Engineer: The target is the DNA repair protein RadC from Bacillota: MQNIDIVKVVMVREESLKTERFAIRSSRDADFVARRYLEGADREHFIVMMLDTKRVVNAIHTASIGSLDATIVHPREVYKAAILANASAIICAHNHPSGDHRPSEEDRQVTKRLVEAGLILGIDMLDHLVIGESDYTSLRSEGYM

The starting antibody Fv is: VH: QVQLQESGPGLVKPSETLSLTCTVSGFSVSNNQNHWVRQAPGKGLEWLGVIILGRGTYYNTPFTSRLTISVDTSKNQFSLKLSSVTAADTAVYYCARAEPNAPWHWGQGTLVTVSS VL: EIVLTQSPDFQSVTPKEKVTITCRASQSVSKSLHWYQQKPDQSPKLLIKHASELLSGIPSRFSGSGSGTDFTLTINSLEAEDAATYYCQQTRDFILTFGQGTKLEIK

Structure prediction before any mutation:
């Protein structure tokens, strides 16, 4: 005798980032939000900022903590949160505790896969930021995506 | 060998829509940033916007209500439509593409004159 | 929007002299600032990317420096063929912008 589980899918709010507005009009706006969310992080985090059709950030999710590579930062883990949040678009970011904000080859490969997945899902992958100590790099603005 | 070529009418009447197409060869419009830039006679370069499939479309602020940039992947082309033109829209229009760590590739430019 | 302001707007220069063109950004663009040369009836040509990286095939008399908001393009021994209009461009933001241009003429 075996069971087939009947499941319900829900999104649960863990906590809230306190700020007035999250409308993203520039890479600097995205950096501001990402940097506040990542405040105090002691290792690499890969995060997903989920935007509505007005490009307002409605939710942020940490998709991975620790070493970042293609097997850990998989499109299904990133877009799972975006789908549940009903996002029209996402902006991804990750930090380097060293303070270096240069994108790695792995960062570029992950970004390429995420853009492709977003095309299929109808969720725009707008940008990927590498967050350093006092500055950031946008893979979109540098032509990497 | 990457090449971009602008095409479209060289004369457009005021209040009508300016329509241009950029034909790309050597690379795919799907994998690149597809830009439009213009330059009025005797003036500087003015970035109009970009379309990047799967990563969004961005327009320079003065043009957000009038400008549409689109892609036709089957023809390897991207296009510009600028509505409600005036004489101030007379310019050489360039299409361009950007790649990581490489120079932008520019079309030769096409003059569009807005005149009755 | 990030505004780029070049100085001077126009300069008449003697061959073999050093020329300096500045570009000031209204907000930090880090090193995402690029320099273009445009000759009459030609498309713009990229000279320097990321503030200081000289492109292959560009004469070594061209150099760039700066980070953040203040950038400089230098031509260390001007040649007649360098008579052109020069533009800075920032790519830090979603909306890209160019400086207003600096026209160099040979005396």
């Amino acid at each position: 005798m075996q069971n087939i589980d009947i499941v319900k899918v829900v999104m649960v709010r863990e906590e809230s980032l306190k700020t007035e507005r999250f409308a993203i009009r520039s890479s600097r706006d995205a950096d501001f939000v990402a940097r506040r969310y990542l405040e105090g992080a002691d290792r690499e985090h890969f995060i997903v900022m989920m935007l509505d059709t007005k490009r307002v950030v409605n939710a942020i999710h940490t998709a991975s903590i620790g070493s970042l590579d293609a097997t850990i930062v998989h499109p299904r883990e990133v877009y799972k949160a975006a789908i549940l949040a009903n996002a029209s678009a996402i902006i991804c970011a990750h930090n380097h505790p060293s303070g270096d904000h240069r994108p790695s080859e792995e960062d570029r490969q992950v970004t390429k896969r995420l853009v492709e997945a977003g095309l299929i899902l109808g969720i725009d992958m707008l940008d990927h930021l590498v967050i350093g100590e006092s500055d950031y790099t946008s893979l979109r603005s540098e032509g990497y995506m | 060998q990457v090449q971009l070529q602008e095409s479209g009418p060289g004369l457009v009447k005021p209040s009508e829509t300016l329509s241009l197409t950029c034909t790309v060869s050597g690379f795919s419009v799907s994998n690149n940033q597809n830009h439009w830039v213009r330059q009025a006679p005797g003036k500087g370069l003015e970035w109009l916007g970009v379309i990047i499939l799967g990563r969004g479309t961005y327009y320079n602020t003065p043009f957000t209500s009038r400008l549409t940039i689109s892609v036709d992947t089957s023809k390897n082309q991207f296009s510009l439509k600028l509505s409600s033109v005036t004489a101030a829209d007379t310019a050489v229009y360039y299409c361009a593409r950007a790649e990581p760590n490489a120079p932008w590739h520019w079309g030769q430019g096409t003059l569009v004159t807005v005149s009755s | 929007e990030i505004v780029l302001t070049q100085s001077p707007d126009f300069q008449s220069v003697t061959p073999k002299e050093k020329v300096t063109i500045t570009c000031r950004a209204s907000q930090s663009v880090s090193k995402s600032l690029h320099w273009y040369q445009q000759k009459p009836d030609q498309s713009p040509k990229l000279l320097i990317k990321h503030a200081s990286e000289l492109l292959s095939g560009i004469p070594s008399r061209f150099s760039g420096s700066g980070s953040g908001t203040d950038f400089t393009l230098t031509i260390n021994s001007l040649e007649a063929e360098d008579a052109a209009t020069y533009y800075c461009q920032q790519t830090r933001d979603f909306i890209l912008t160019f400086g207003q241009g600096t026209k160099l003429e040979i005396k």

Analyst: All the structures and outcomes here come from computation rather than measurement.

Engineer: Numbering each chain sequentially and leaving target residues unprefixed, what does H:Leu53Asn do?

Analyst: It ranks higher and becomes the baseline. In CDR-H2, leucine only grazes Leu119, whereas asparagine rests against Val115. Nearby, H:Arg55 trades its contacts with Val115, Met125 and Met145 for a salt bridge to Asp124, and the H:Thr57 backbone gains a hydrogen bond to the target's Arg55. The benefit may come from this wider rearrangement.

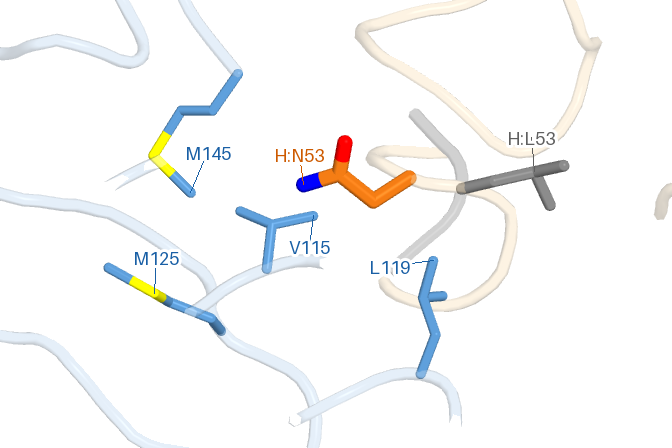
H:Leu53Asn near Val115, Leu119, Met125 and Met145, with the old side chain gray, the new one orange and target residues blue. Dashes in these pictures mark polar contacts in a single prediction; the text goes by what most predictions agree on, which may be fewer bonds.

Engineer: What about L:Asp93Tyr?

Analyst: It ranks far lower, so the baseline stays. This CDR-L3 aspartate only brushes Ser26 and Arg140, and the variant cannot be placed reliably on the target. A bulky ring may not fit, but those faint contacts don't explain the drop.

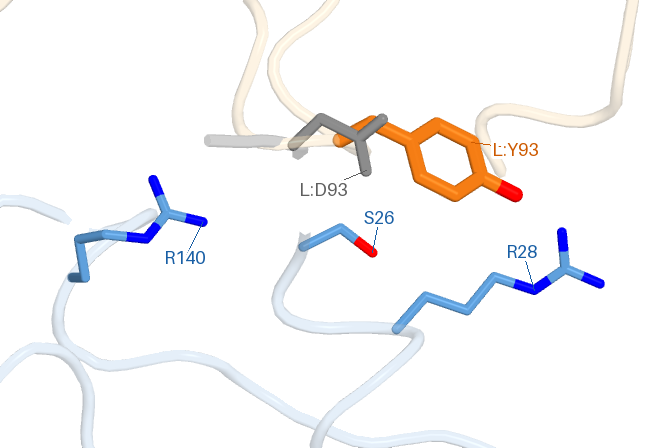
L:Asp93Tyr laid onto the earlier design's pose, beside Ser26, Arg28 and Arg140.

Engineer: And H:Tyr58Asp with H:Ala98Leu?

Analyst: The pair ranks far higher, and both join the baseline. H:Tyr58 lies against the target's Arg55, while aspartate forms salt bridges with both that arginine and Arg140, a good charge match. In CDR-H3, leucine reaches Gly143 where alanine has no lasting contact. H:Asn53 also picks up Leu119. Neither replacement can be credited alone.

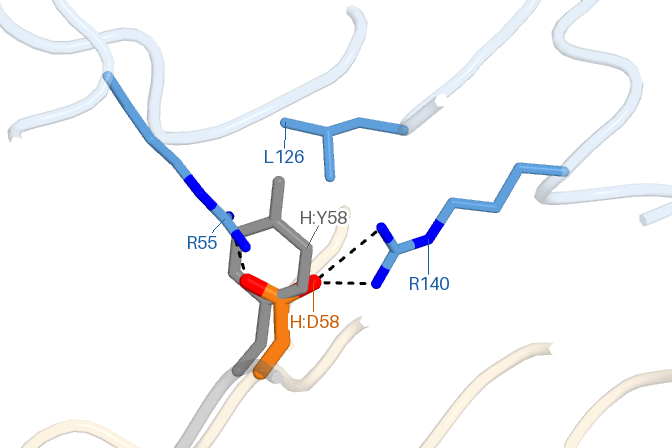
H:Tyr58Asp with the target's Arg55, Leu126 and Arg140.

Engineer: How do H:Ile52Phe and L:Phe94Asp fare?

Analyst: They rank about level with the baseline and are not kept. H:Phe52 retains isoleucine's contact with Arg140 and adds Leu126. L:Phe94 spans Arg25, Ser26, Ser27, Asp127 and Arg140; aspartate keeps only Ser26 and Arg140, forming a salt bridge with the latter. Gains and losses may cancel.

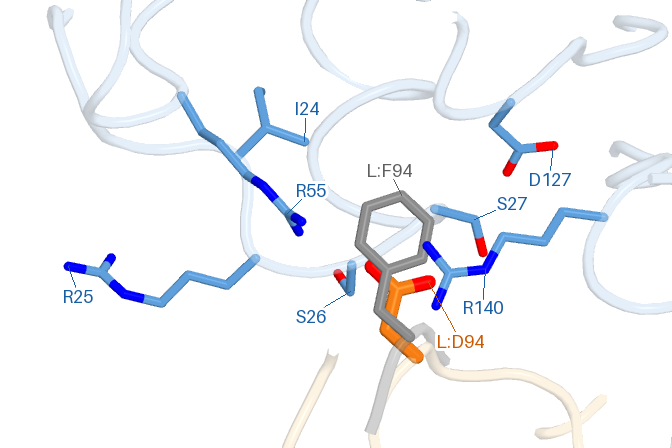
L:Phe94Asp among Arg25, Ser26, Ser27, Asp127 and Arg140.

Engineer: What happens with L:Thr91Tyr?

Analyst: It is predicted to be harmless, leaving the baseline unchanged. A backbone hydrogen bond from this CDR-L3 position to Ser141 gives way to packing against the same serine, and H:Pro100 loses Gly143. The ring seems to fit without adding anything overall.

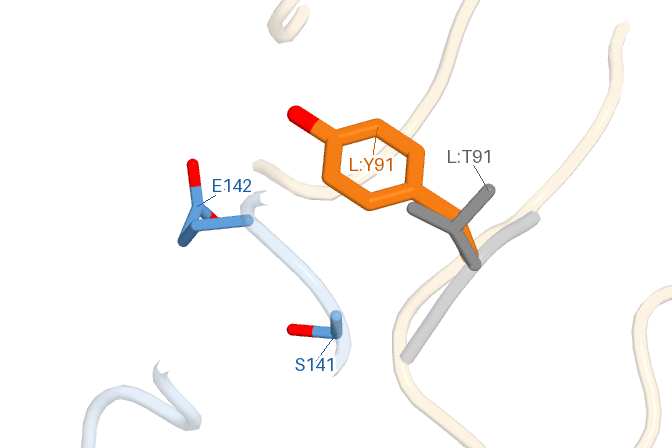
L:Thr91Tyr beside Ser141 and Glu142.

Engineer: And H:Val50Ala?

Analyst: The ranking hardly moves, so valine stays. It only skims Arg140 from CDR-H2, and alanine makes no lasting contact. H:Asn53 loses Leu119 and H:Pro100 loses Gly143, apparently at little cost.

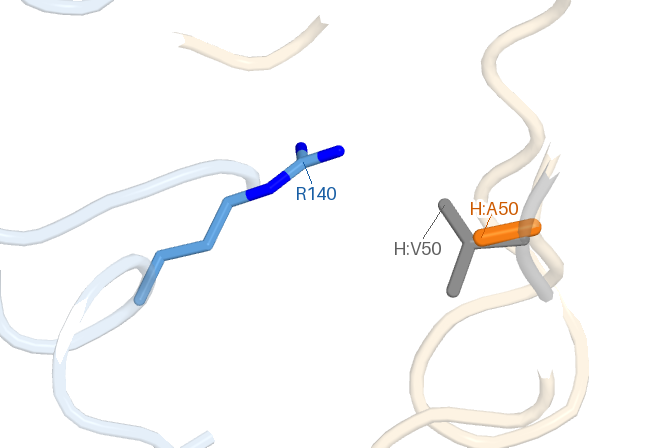
H:Val50Ala near Arg140.

Engineer: What about H:Asp58Phe with L:Phe94Asp?

Analyst: This design ranks far lower and is dropped. H:Phe58 touches Arg140 but cannot form aspartate's two salt bridges. L:Asp94 gains a bridge to Arg140 and hydrogen bonds to Ser27, yet gives up the ring's broad packing and sits near the like-charged Asp127. Since L:Phe94Asp is tolerated alongside H:Ile52Phe, the lost bridges are a plausible cause, though not an isolated one.

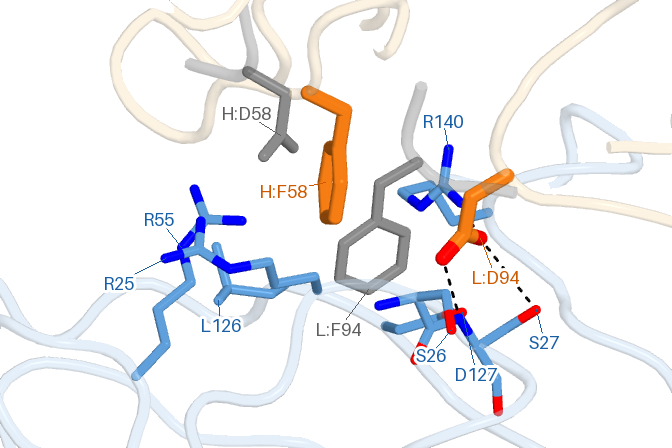
L:Phe94Asp and H:Asp58Phe with the target's Ser27, Arg55, Asp127 and Arg140.

Engineer: And H:Thr57Gln with L:Phe94Asp?

Analyst: Together they are predicted to be harmful, and neither is kept. In CDR-H2, threonine's backbone hydrogen bond to the target's Arg55 fades to a glancing contact. L:Asp94 again exchanges broad packing for a bridge to Arg140. CDR-H3 contacts shift, and H:Asn53 leaves Val115 and Leu119. Either replacement could be responsible.

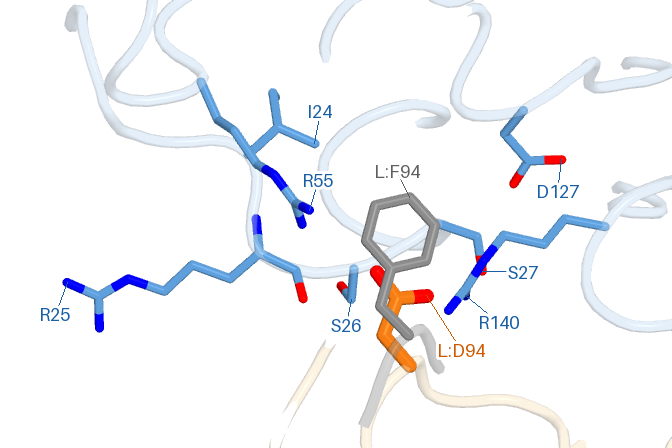
L:Phe94Asp near Arg25, Ser26, Ser27, Asp127 and Arg140.

Engineer: What do H:Asn101Leu and L:Ser32Gly do?

Analyst: They make little difference, and the baseline holds. Leucine in CDR-H3 settles against Tyr144, which asparagine only grazes, while glycine in CDR-L1 gives up faint contacts with Ser141 and Glu142. The effects may be small or may offset each other.

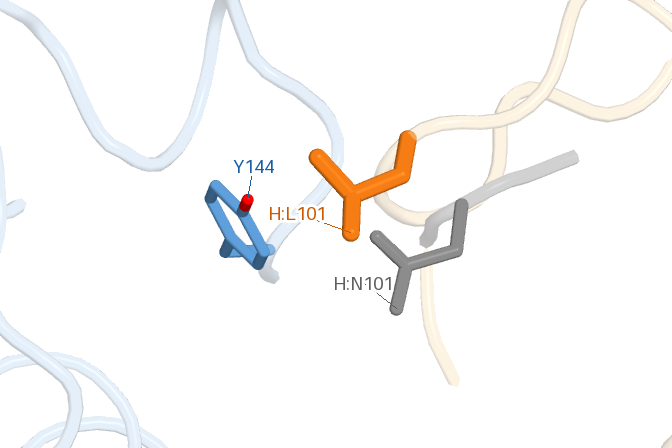
H:Asn101Leu beside Tyr144.

Engineer: How about L:Arg92Leu?

Analyst: It ranks about the same and is not adopted. This CDR-L3 arginine forms a salt bridge with Asp135 and both hydrogen bonds and packs with Tyr136, but lies near the positive Arg28. Leucine loses those interactions and leans on Arg28 instead. Relief from repulsion may balance the lost bonds.

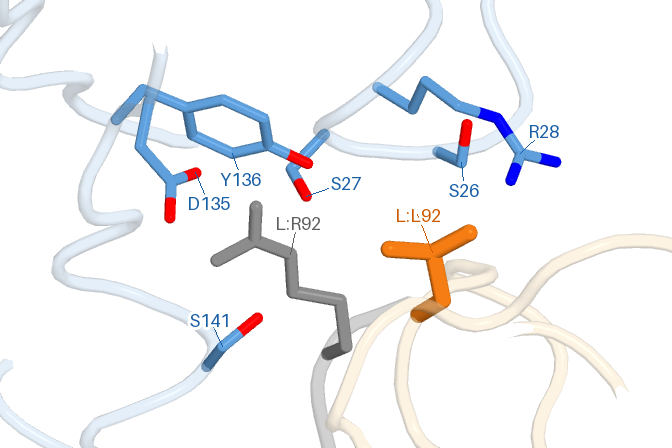
L:Arg92Leu with Arg28, Asp135 and Tyr136.

Engineer: And H:Gln33Met with L:Thr91Leu?

Analyst: They are predicted to be very harmful and are discarded. In the baseline, H:Gln33 in CDR-H1 hydrogen bonds to the backbone of Arg140 and Met145, and the L:Thr91 backbone bonds to Ser141. The variant has no dependable placement. Methionine lacks glutamine's amide, and L:Thr91 tolerates a change to tyrosine, so losing glutamine is the likelier cause, though unproven.

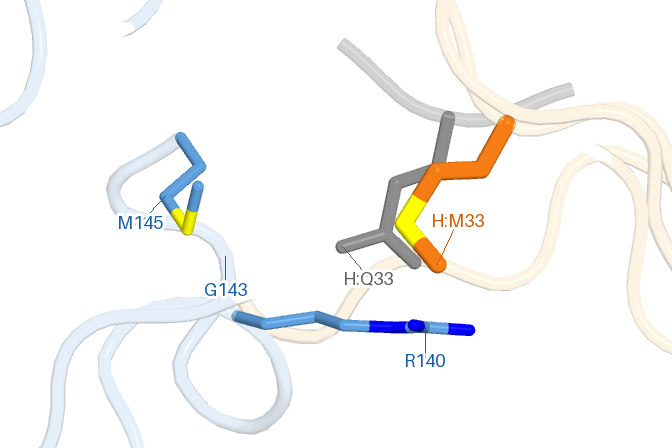
H:Gln33Met near Arg140, Gly143 and Met145.

Engineer: What does L:Arg92Ser do?

Analyst: It is predicted to be harmless, but arginine remains in the baseline. Serine replaces the contacts with Asp135 and Tyr136 with a backbone hydrogen bond to Ser27. As with leucine, the charge near Arg28 disappears and L:Phe94 gains a backbone bond to Arg25, which may compensate.

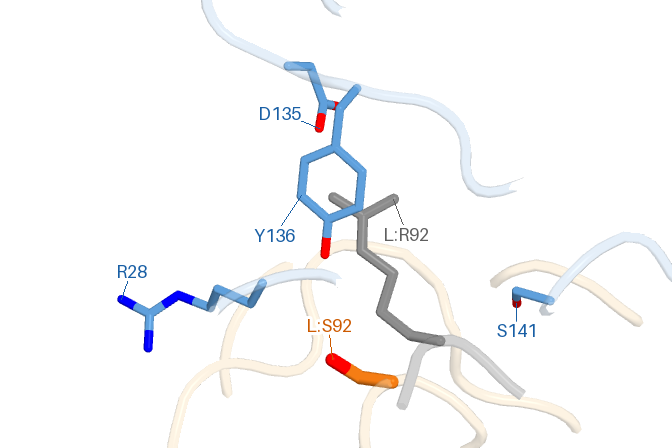
L:Arg92Ser beside Arg28, Asp135, Tyr136 and Ser141.

Engineer: And H:Gly56Val?

Analyst: This replacement is predicted to be helpful and enters the baseline. Glycine in CDR-H2 scarcely reaches Asp124, whereas valine nestles against Asp124 and Leu126. Its branched, nonpolar side chain probably fills space that glycine leaves empty. L:Thr91 also gains a hydrogen bond to Ser141.

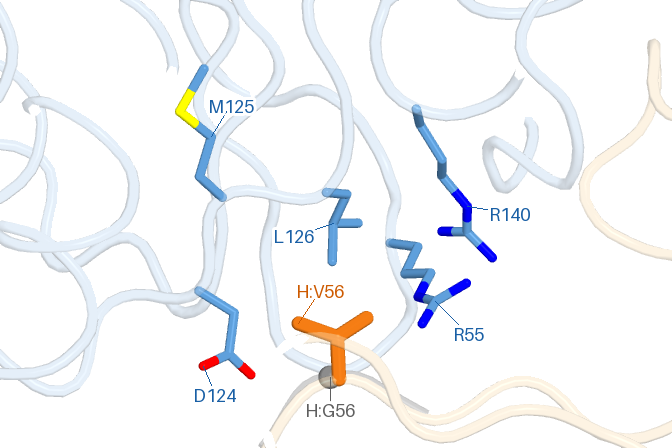
H:Gly56Val with Asp124, Met125 and Leu126.

Engineer: How do L:His50Tyr and L:Phe94Leu fare?

Analyst: They rank lower and are set aside. Tyrosine in CDR-L2 preserves histidine's hydrogen bond and packing with Glu142. Leucine keeps Arg25, Ser26 and Arg140 but loses Ser27 and Asp127. That reduced coverage may matter, although contacts elsewhere also shift and neither replacement appears alone.

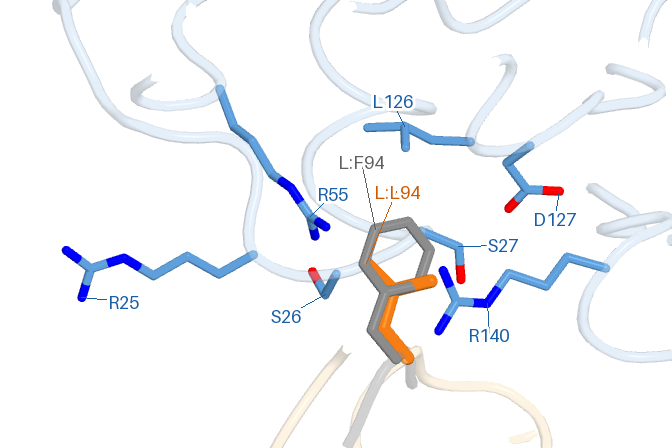
L:Phe94Leu among Arg25, Ser26, Ser27, Asp127 and Arg140.

Engineer: What about L:Ser30Gly?

Analyst: The ranking is essentially unchanged, and serine stays. Its hydrogen bond from CDR-L1 to Asp135 dwindles to a light touch with glycine, and L:Arg92 loses its bond to the Tyr136 backbone. Both bonds appear dispensable.

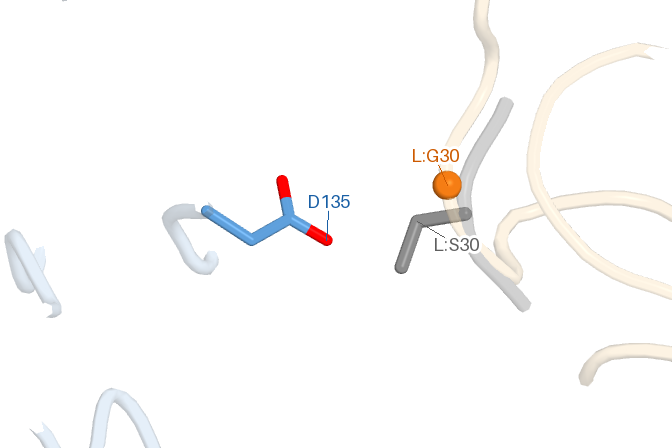
L:Ser30Gly beside Asp135.

Engineer: Which design is best overall?

Analyst: The one carrying H:Leu53Asn, H:Gly56Val, H:Tyr58Asp and H:Ala98Leu ranks far higher than the start, with a confidently predicted interface: VH: QVQLQESGPGLVKPSETLSLTCTVSGFSVSNNQNHWVRQAPGKGLEWLGVIINGRVTDYNTPFTSRLTISVDTSKNQFSLKLSSVTAADTAVYYCARLEPNAPWHWGQGTLVTVSS VL: EIVLTQSPDFQSVTPKEKVTITCRASQSVSKSLHWYQQKPDQSPKLLIKHASELLSGIPSRFSGSGSGTDFTLTINSLEAEDAATYYCQQTRDFILTFGQGTKLEIK

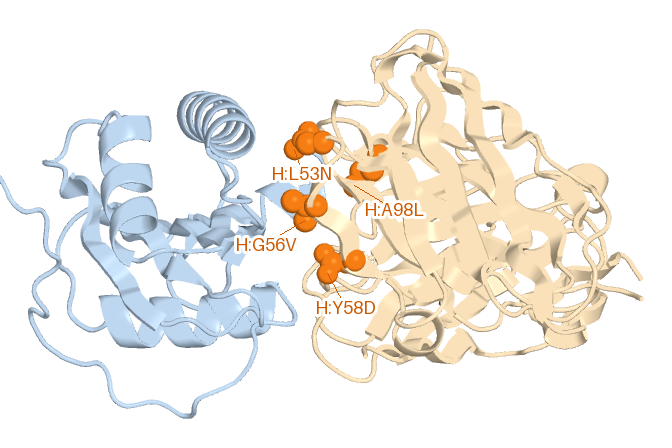
The whole final complex, with the target pale blue, the binder pale orange and side chains that differ from the start as orange spheres.

Engineer: What does this target want from a binder?

Analyst: The predictions favor a CDR-H2 with asparagine at H:53 against Val115, a compact nonpolar side chain at H:56 against Asp124 and Leu126, and an acid at H:58 pairing with the target's Arg55 and Arg140. That acid's benefit is seen only together with leucine at H:98, against Gly143.

They also favor keeping the H:Gln33 amide for bonds to the target's backbone and the L:Phe94 ring for broad packing, though both inferences rest on paired replacements. There is more freedom at H:50, L:30, L:91 and L:92. The predictions argue against tyrosine at L:93, and against giving up the H:58 charge and the L:94 ring together.